User: The target is small ubiquitin-related modifier from Trifolium: MDIEDGDEIDAALYEHWRACINIDVKGQVGYEASYSFQRNRPLKKLMDEYCNQYNLDVSQVGFLFDGRLVQAEQTPHELGIEDGDEILAMLHLRRHV

The starting antibody Fv, numbered sequentially along each chain: VH: EVKLVESGGGLVQPGGSLKLSCATSGFTFSEANMYWVRQNSEKRLEWVAFIDGGGKMKFYADIVKGRFTISRDNAKNTLYLQMSRLKSEDTAMYYCTREEELDVGGLFGPDVNADWGQGTLVTVSA VL: DIQMTQTTSSLSASLGDRVTISCRASQDVGNKLNWYQQKPDGTVKLLIFYTNRLHSGVPSRFSGSGSGTDYSLTISNLEQEDIATYFCQQDYSAPATFGGGTKLEIL

The predicted pose of the binder on its target:
């Protein structure tokens, strides 16, 4: 098996996958920000923007959705994040060596 | 430097098949959404097919559905277009394109065909 | 599908001129309107995205404008390298459709 067979999608699913949604990010000290963000874009950009906005070191912040740590290359689509959903930003959630 | 190099075009009879390749370098291919776009003899550009970075989702123009299959080999940094049951109206220059993540407000932007290959010519003629 | 129309199929102009190429959409495309340049050798590159944003490396003599259904590409101070065909594209709604192109020749 040398090529993975992806699923053919229709125009409606394609538009849904590339659409913007609103994502709320809430920090430990009650800092809250809302972002318009594409479902198909890696969340690294959102994580970096949040940390820049609040002058935080992104390596010191863990981002959680549904209790799971969000990885920088994951997208809202892959994680099932929908319009109006929340991501928690946890300072000192950690780095593991 | 981003490079996209198409190959595999040629002359084929109606009802025939061809497989196009697009060799890529200069970017992380496995993260890039890719397209095939074609230009006919009247110079009109038509979007043909889409595949996401992971190869999980494919979207086709209605006029090629069921006849064309887009695929990718992320280990070889290569995009493919398998064409079958070719018709004379499929005669075109076929371009491999890469979507660039461009920003208009920091966190989102248009999904545009920012990088284009040189094209490979497919001629469907009896 | 959203139809994109470039009514002018070809233009002739002189070095140093200012030209405007028009593009009309069959419905409002929300400024999600891009412009591409295709050189005579077939090389295609992105010039403008989101109506008026210059892509990296594009000279500032290129500019875009418009809203709703009517959009324009303006090229100021024409240079020899601007001999090309120019295509508009909407990316508002799938499938992303292109205009028929406007060929620019310099006298």
């Amino acid at each position: 098996m040398d090529i993975e067979d992806g699923d053919e999608i229709d125009a409606a699913l394609y538009e849904h996958w590339r659409a913007c949604i609103n994502i709320d990010v809430k920090g430990q000290v009650g800092y809250e920000a809302s972002y318009s963000f594409q479902r198909n874009r890696p969340l690294k950009k959102l994580m970096d923007e949040y940390c820049n906005q609040y002058n935080l070191d992104v390596s010191q912040v863990g981002f959680l959705f549904d209790g799971r740590l969000v990885q920088a290359e994951q997208t809202p689509h892959e994680l099932g994040i929908e319009d109006g959903d929340e991501i928690l930003a946890m300072l000192h959630l950690r780095r593991h060596v | 430097e981003v490079k996209l190099v198409e190959s595999g075009g040629g002359l084929v009879q109606p009802g025939g098949s061809l497989k196009l390749s697009c060799a890529t370098s200069g970017f992380t291919f496995s993260e890039a959404n890719m397209y095939w776009v074609r230009q006919n003899s009247e110079k009109r550009l038509e979007w043909v097919a889409f595949i996401d970075g992971g190869g999980k989702m494919k979207f086709y123009a209605d006029i090629v559905k069921g006849r064309f299959t887009i695929s990718r080999d992320n280990a070889k940094n290569t995009l493919y277009l398998q064409m079958s049951r070719l018709k004379s109206e499929d005669t075109a220059m076929y371009y491999c394109t890469r979507e660039e993540e461009l920003d208009v407000g920091g966190l989102f932007g248009p999904d545009v065909n920012a990088d284009w290959g040189q094209g490979t010519l497919v001629t469907v003629s009896a | 599908d959203i139809q994109m129309t470039q009514t002018t199929s070809s233009l002739s102009a002189s070095l140093g001129d200012r030209v405007t190429i028009s593009c009309r959409a069959s419905q409002d495309v929300g400024n999600k309107l891009n412009w591409y340049q295709q050189k005579p050798d077939g090389t295609v590159k992105l010039l403008i995205f989101y109506t008026n944003r210059l892509h990296s490396g594009v000279p500032s003599r290129f500019s875009g404008s418009g809203s709703g259904t009517d959009y324009s590409l303006t090229i100021s101070n024409l240079e020899q390298e601007d001999i090309a065909t120019y295509f508009c594209q909407q990316d508002y709604s799938a499938p992303a459709t292109f205009g028929g192109g406007t060929k620019l020749e310099i006298l």

All structures and binding effects here are computational predictions, not experimental measurements.

As a first step, would VH F59V + G109R change how strongly the starting design binds?

Advisor: Yes, it is predicted to bind far more weakly. Originally, VH Phe59 in CDR-H2 lies against target Ile9, Asp10, Ala11 and Tyr14, while VH Gly109 in CDR-H3 hydrogen-bonds through its backbone to target Gln38. The variant has no reliable pose, and either substitution could be responsible. The starting design remains the current lead.

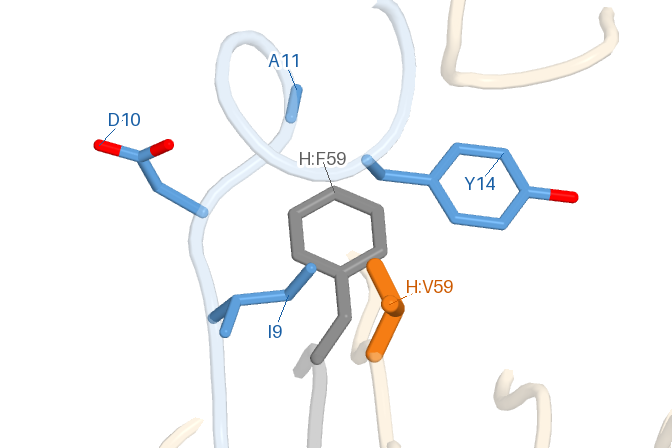
VH F59V with target Ile9, Asp10, Ala11 and Tyr14, showing the old side chain in gray, the new in orange and target residues in blue. These views use one predicted model apiece and draw its polar contacts as dashes; some don't hold up in repeat predictions, and the text doesn't count them.

User: True or false: VH F59I alone binds less tightly than the current lead.

Advisor: True, predicted binding is weaker, and the pose is uncertain. Isoleucine is still hydrophobic, so this patch of the target probably favors phenylalanine's broad, flat ring over a branched chain.

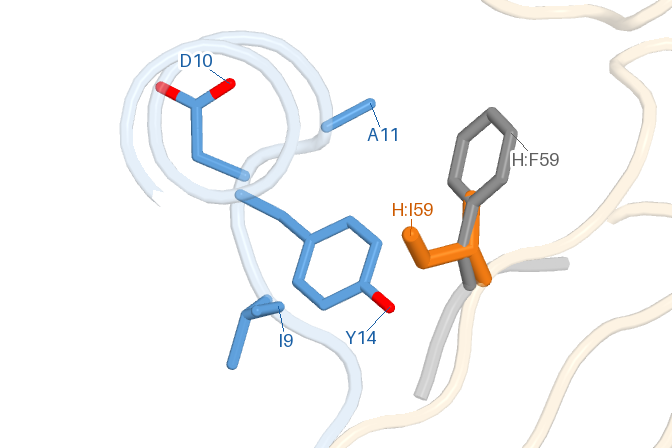
VH F59I with target Ile9, Asp10, Ala11 and Tyr14.

User: Could VH F59K + L102W give a tighter hold?

Advisor: No, the modelled hold is much looser, with no dependable pose. Lysine replaces the Phe59 ring with a flexible, charged chain. Tryptophan adds bulk in CDR-H3, where Leu102 makes a backbone hydrogen bond to target Arg41. Their effects cannot be separated.

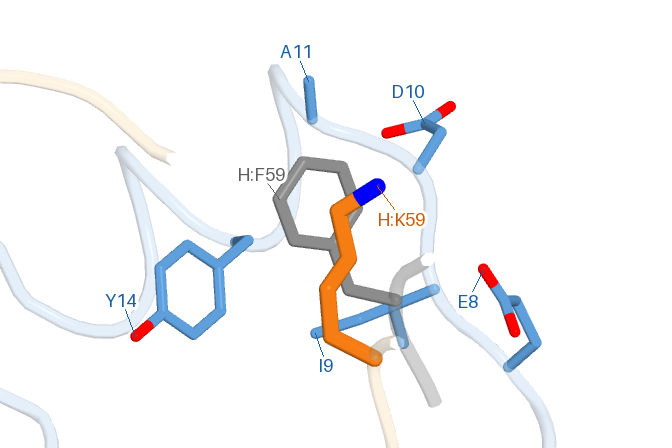
VH F59K with target Glu8, Ile9, Asp10, Ala11 and Tyr14.

User: Is the VH F59V + VL D91W version a better binder?

Advisor: No, it is predicted to be far poorer. The Phe59 ring is again missing, and a bulky side chain replaces VL Asp91, whose backbone hydrogen-bonds to target Arg18. Without a trustworthy pose, tryptophan's share is unclear.

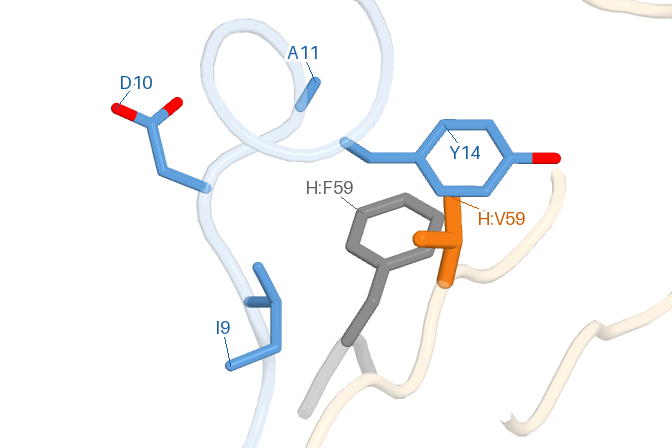
VH F59V with target Ile9, Asp10, Ala11 and Tyr14.

User: Would VH L102F + VL S93Y make any difference?

Advisor: Yes, predicted binding is stronger, and this becomes the current lead. VH Phe102 keeps the backbone bond to target Arg41, and VL Tyr93, like serine, only grazes target Glu15. VL Ala94 gains contact with target Ala11, while VH Leu107 loses target Lys45. These shifts do not clearly explain the gain.

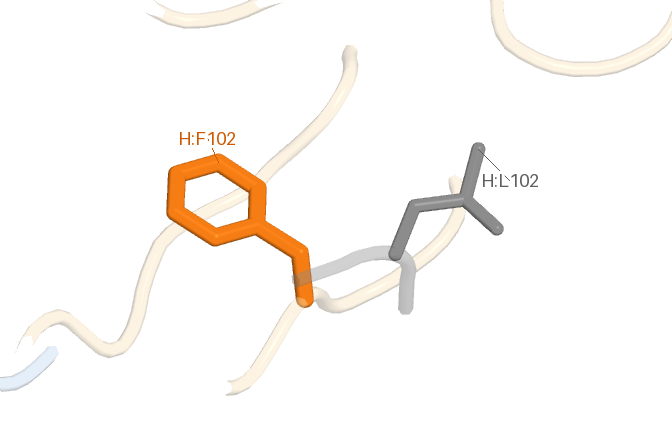
VH L102F, with no target residue near enough to draw.

User: True or false: VH F108Y + VL A94L binds less tightly than the current lead.

Advisor: True, it is computed to bind far less tightly, and its pose is unresolved. In the current lead, VH Phe108 rests against target Phe37 and Lys45 and pairs backbones with Ser36. VL Ala94 nestles against target Ala11, Tyr14 and Glu15. Either site may lack room for a larger side chain.

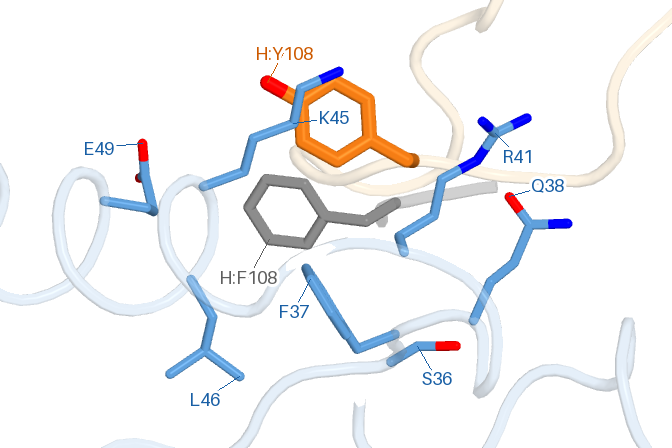
VH F108Y with target Ser36, Phe37, Lys45, Leu46 and Glu49.

User: Could VH D103E + G106I tighten the hold?

Advisor: No, the predicted hold is looser. VH Asp103 brushes target Arg41 and Lys45, whereas glutamate finds no lasting partner. VH Ile106 touches target Tyr35 and Glu49 but lacks glycine's backbone bond to target Ser36. That strand pairing may be worth more than the added packing.

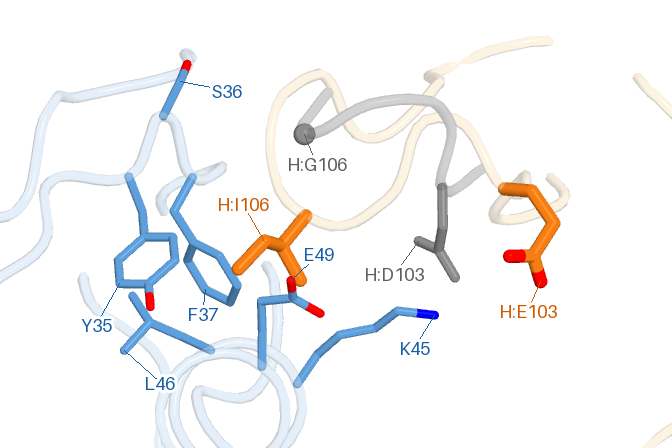
VH D103E + G106I near target Tyr35, Ser36 and Glu49, with the old binder overlaid on the new pose.

User: Is the VH F50Y + D103E version a better binder?

Advisor: No, it is predicted to be poorer. VH Tyr50 in CDR-H2 keeps phenylalanine's contacts with target Tyr14 and Trp17 and adds a hydrogen bond to Trp17. However, VH Glu103 sits near target Glu49, suggesting charge repulsion. Both D103E variants fare worse, though neither isolates it.

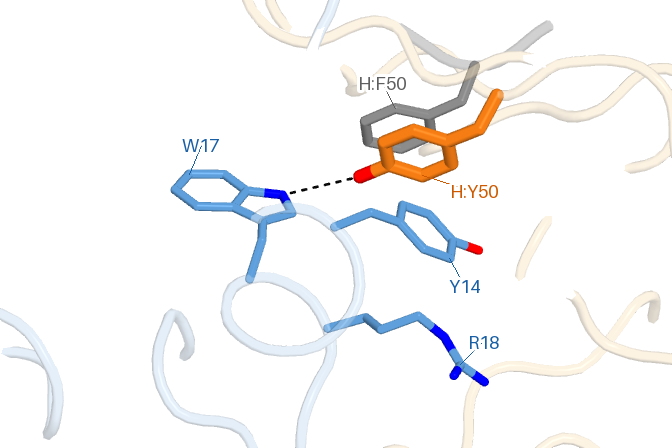
VH F50Y with target Tyr14, Trp17 and Arg18.

User: Would VH Y35F + F59A alter binding?

Advisor: Yes, modelled binding is much weaker, with no credible pose. VH Tyr35 in CDR-H1 hydrogen-bonds to target Tyr14, and phenylalanine lacks its hydroxyl. Alanine also removes the Phe59 ring, so the hydroxyl's own value stays unknown.

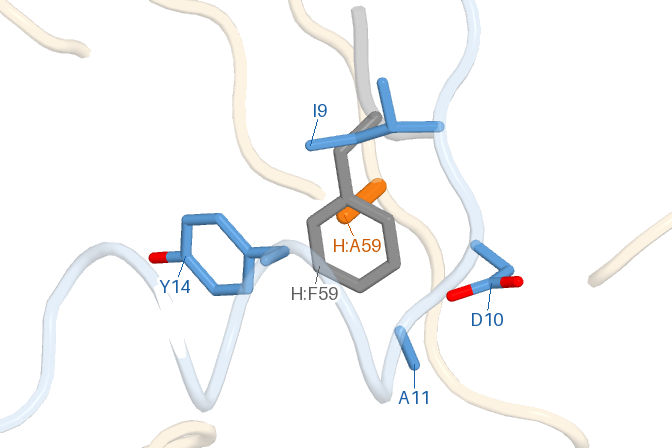
VH F59A with target Ile9, Asp10, Ala11 and Tyr14.

User: True or false: VH G109Y + VL A94M binds less tightly than the current lead.

Advisor: True, predicted binding falls sharply, and no pose is convincing. VH Gly109 skims target Cys20, Gln38 and Arg41, while VL Ala94 fits against target Ala11, Tyr14 and Glu15. Crowding is plausible, since both positions have now been enlarged in different ways with poor results, always alongside another substitution.

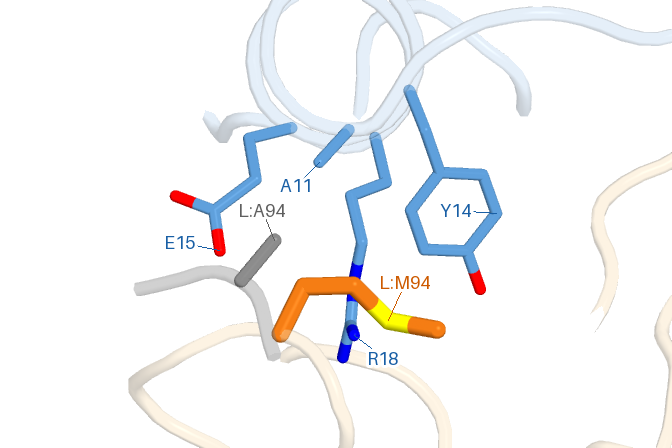
VL A94M with target Ala11, Tyr14, Glu15 and Arg18.

User: Could VH D52F + E101K strengthen the hold?

Advisor: No, a far looser hold is expected, and the pose is in doubt. VH Asp52 lies against target Trp17, where phenylalanine may be too large. VH Glu101 forms a salt bridge with target Arg41, which lysine would probably repel.

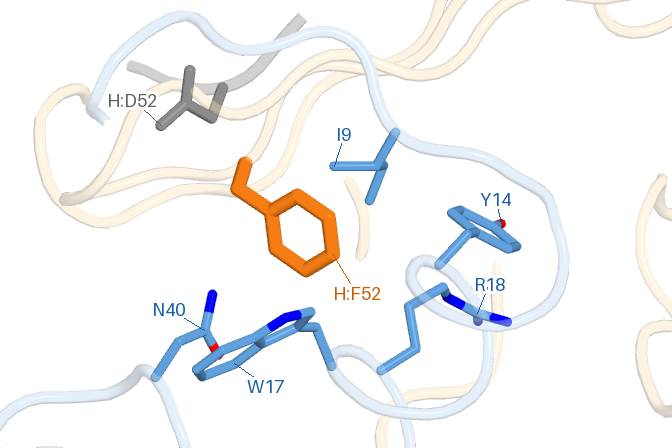
VH D52F with target Ile9, Tyr14, Trp17, Arg18 and Asn40.

User: Is the VH M57I version a better binder?

Advisor: No, they are predicted to be on par. Isoleucine keeps methionine's hydrophobic contacts with target Ile9 and Trp17 but no longer reaches Leu13. The current lead keeps methionine.

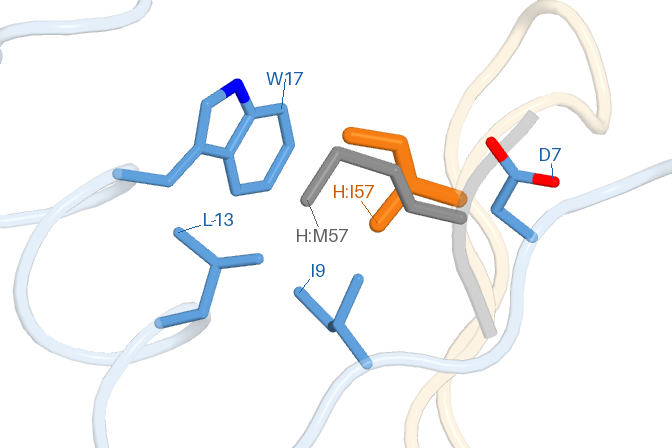
VH M57I with target Asp7, Ile9, Leu13 and Trp17.

User: Would VH G55N + D111E change anything?

Advisor: Yes, predicted binding is stronger, making this the current lead. VH position 55 only brushes target Gly6 before and after, and neither acid at VH position 111 holds a stable contact. The contacts leave this gain unexplained.

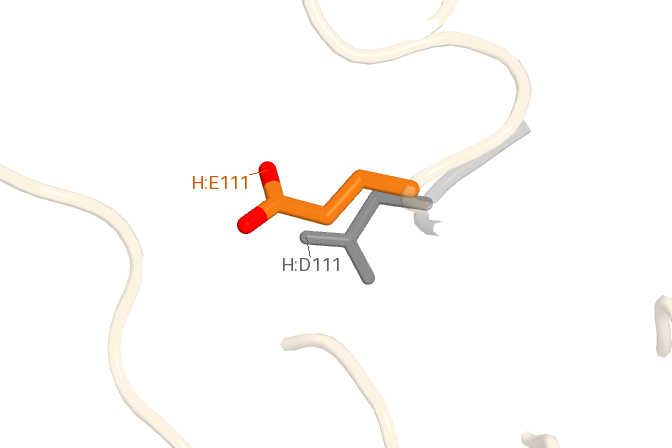
VH D111E, with no target residue within drawing range.

User: True or false: VH P110I binds less tightly than the current lead.

Advisor: True, by a large predicted margin. VH Pro110 leans on target Gln38, and isoleucine loses that contact. VH Phe102 gives up its bond to target Arg41, and VH Phe108 leaves Arg41 and Lys45. VH Glu111 gains a salt bridge to target Arg18 and a hydrogen bond to Gln38, apparently too little to compensate. Proline's rigid ring probably holds CDR-H3 in shape.

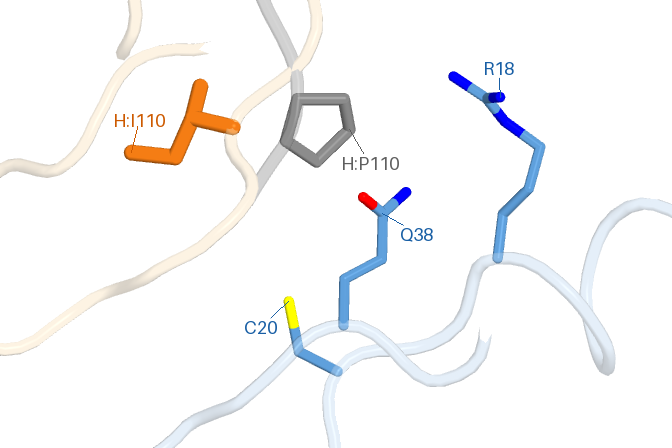
VH P110I with target Arg18, Cys20 and Gln38.

User: Could VH M57I tighten the hold of the current lead, now that it carries G55N + D111E?

Advisor: Yes, the predicted hold is tighter, and this becomes the current lead. Both side chains touch target Ile9 and Trp17. Target Arg18 changes partners, gaining a bond to the VL Asp91 backbone and losing VH Tyr35 and Glu99. That does not readily explain the gain, but the earlier tie suggests isoleucine's value depends on the surrounding sequence.

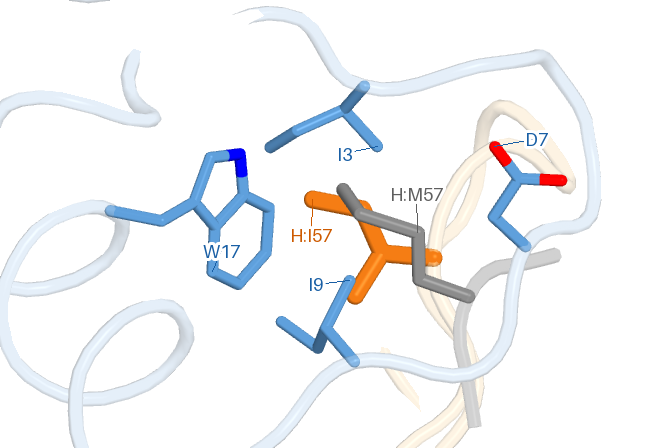
VH M57I with target Ile3, Asp7, Ile9 and Trp17.

User: Is the VH D52N + D103Y version a better binder?

Advisor: Yes, it is predicted to be better and becomes the current lead. VH Asn52 stays against target Trp17. VH Tyr103 trades aspartate's salt bridges to target Arg41 and Lys45 for packing against Tyr35 and Glu49.

VH Asn55, Ile57 and Lys58 gain contacts with target Asp5, Asp7 and Gly6, respectively, while VH Tyr35, Lys56 and Phe102 lose hydrogen bonds. Removing negative charge near acidic target residues may help at either position.

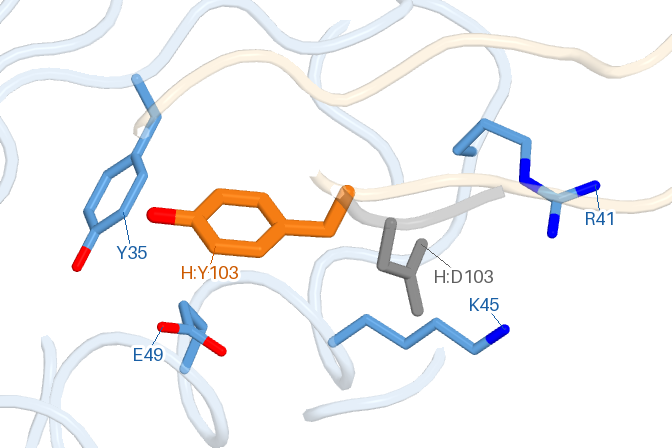
VH D103Y with target Tyr35, Arg41, Lys45 and Glu49.

User: Would VH N55G + VL Y93S affect binding?

Advisor: Yes, predicted binding is far weaker, so the current lead stands. VH Asn55 touches target Asp5 and pairs backbones with Gly6, which glycine only grazes. VL position 93 hardly meets target Glu15 either way.

VH Ile57 loses target Asp7, VL Ala94 loses target Ala11, and VH Lys58 swaps its hydrogen bond to target Gly6 for packing, although VH Lys56 regains a backbone bond to Asp7. At least one of the reverted residues seems to support its neighbors.

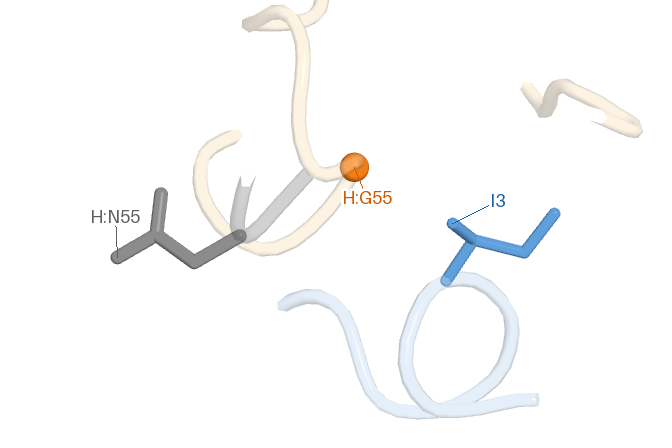
VH N55G near target Ile3, with the old binder overlaid on the new pose.

User: Which design is best overall, and what does this target want from a binder?

Advisor: The best carries VH D52N + G55N + M57I + L102F + D103Y + D111E and VL S93Y. It is predicted to bind far better than the starting design, with a confidently modelled interface.

Its sequence is: VH: EVKLVESGGGLVQPGGSLKLSCATSGFTFSEANMYWVRQNSEKRLEWVAFINGGNKIKFYADIVKGRFTISRDNAKNTLYLQMSRLKSEDTAMYYCTREEEFYVGGLFGPEVNADWGQGTLVTVSA VL: DIQMTQTTSSLSASLGDRVTISCRASQDVGNKLNWYQQKPDGTVKLLIFYTNRLHSGVPSRFSGSGSGTDYSLTISNLEQEDIATYFCQQDYYAPATFGGGTKLEIL

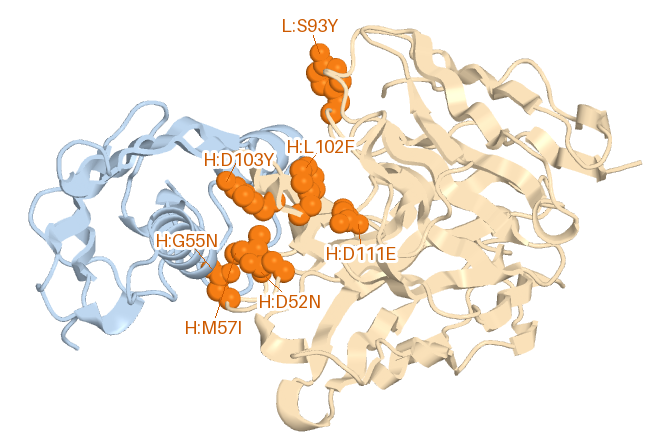
The final complex, with the target pale blue, the binder pale orange and side chains that differ from the start as orange spheres.

The predictions favor a CDR-H2 that follows the target's acidic N-terminal loop, with backbone bonds from VH Asn55 and Lys58. Aromatic VH Phe59 and Phe50, hydrophobic Ile57 and neutral Asn52 cover the surface around target Ile9, Tyr14 and Trp17. A small VL Ala94 fits beside target Glu15.

In CDR-H3, they favor VH Gly106 and Phe108 pairing backbones with target Ser36, aromatic Tyr103 and Phe108 against target Tyr35 and Glu49, and rigid Pro110 at target Gln38. Acidic VH Glu99 and Glu101 complement target Arg18, Arg41 and Lys45.

The clearest things to avoid are replacing VH Phe59 or Pro110. Paired substitutions also argue, less directly, against bulk at VH 52, 106 and 109 or VL 91 and 94, and against tyrosine at VH 108, lysine at VH 101 or glutamate at VH 103.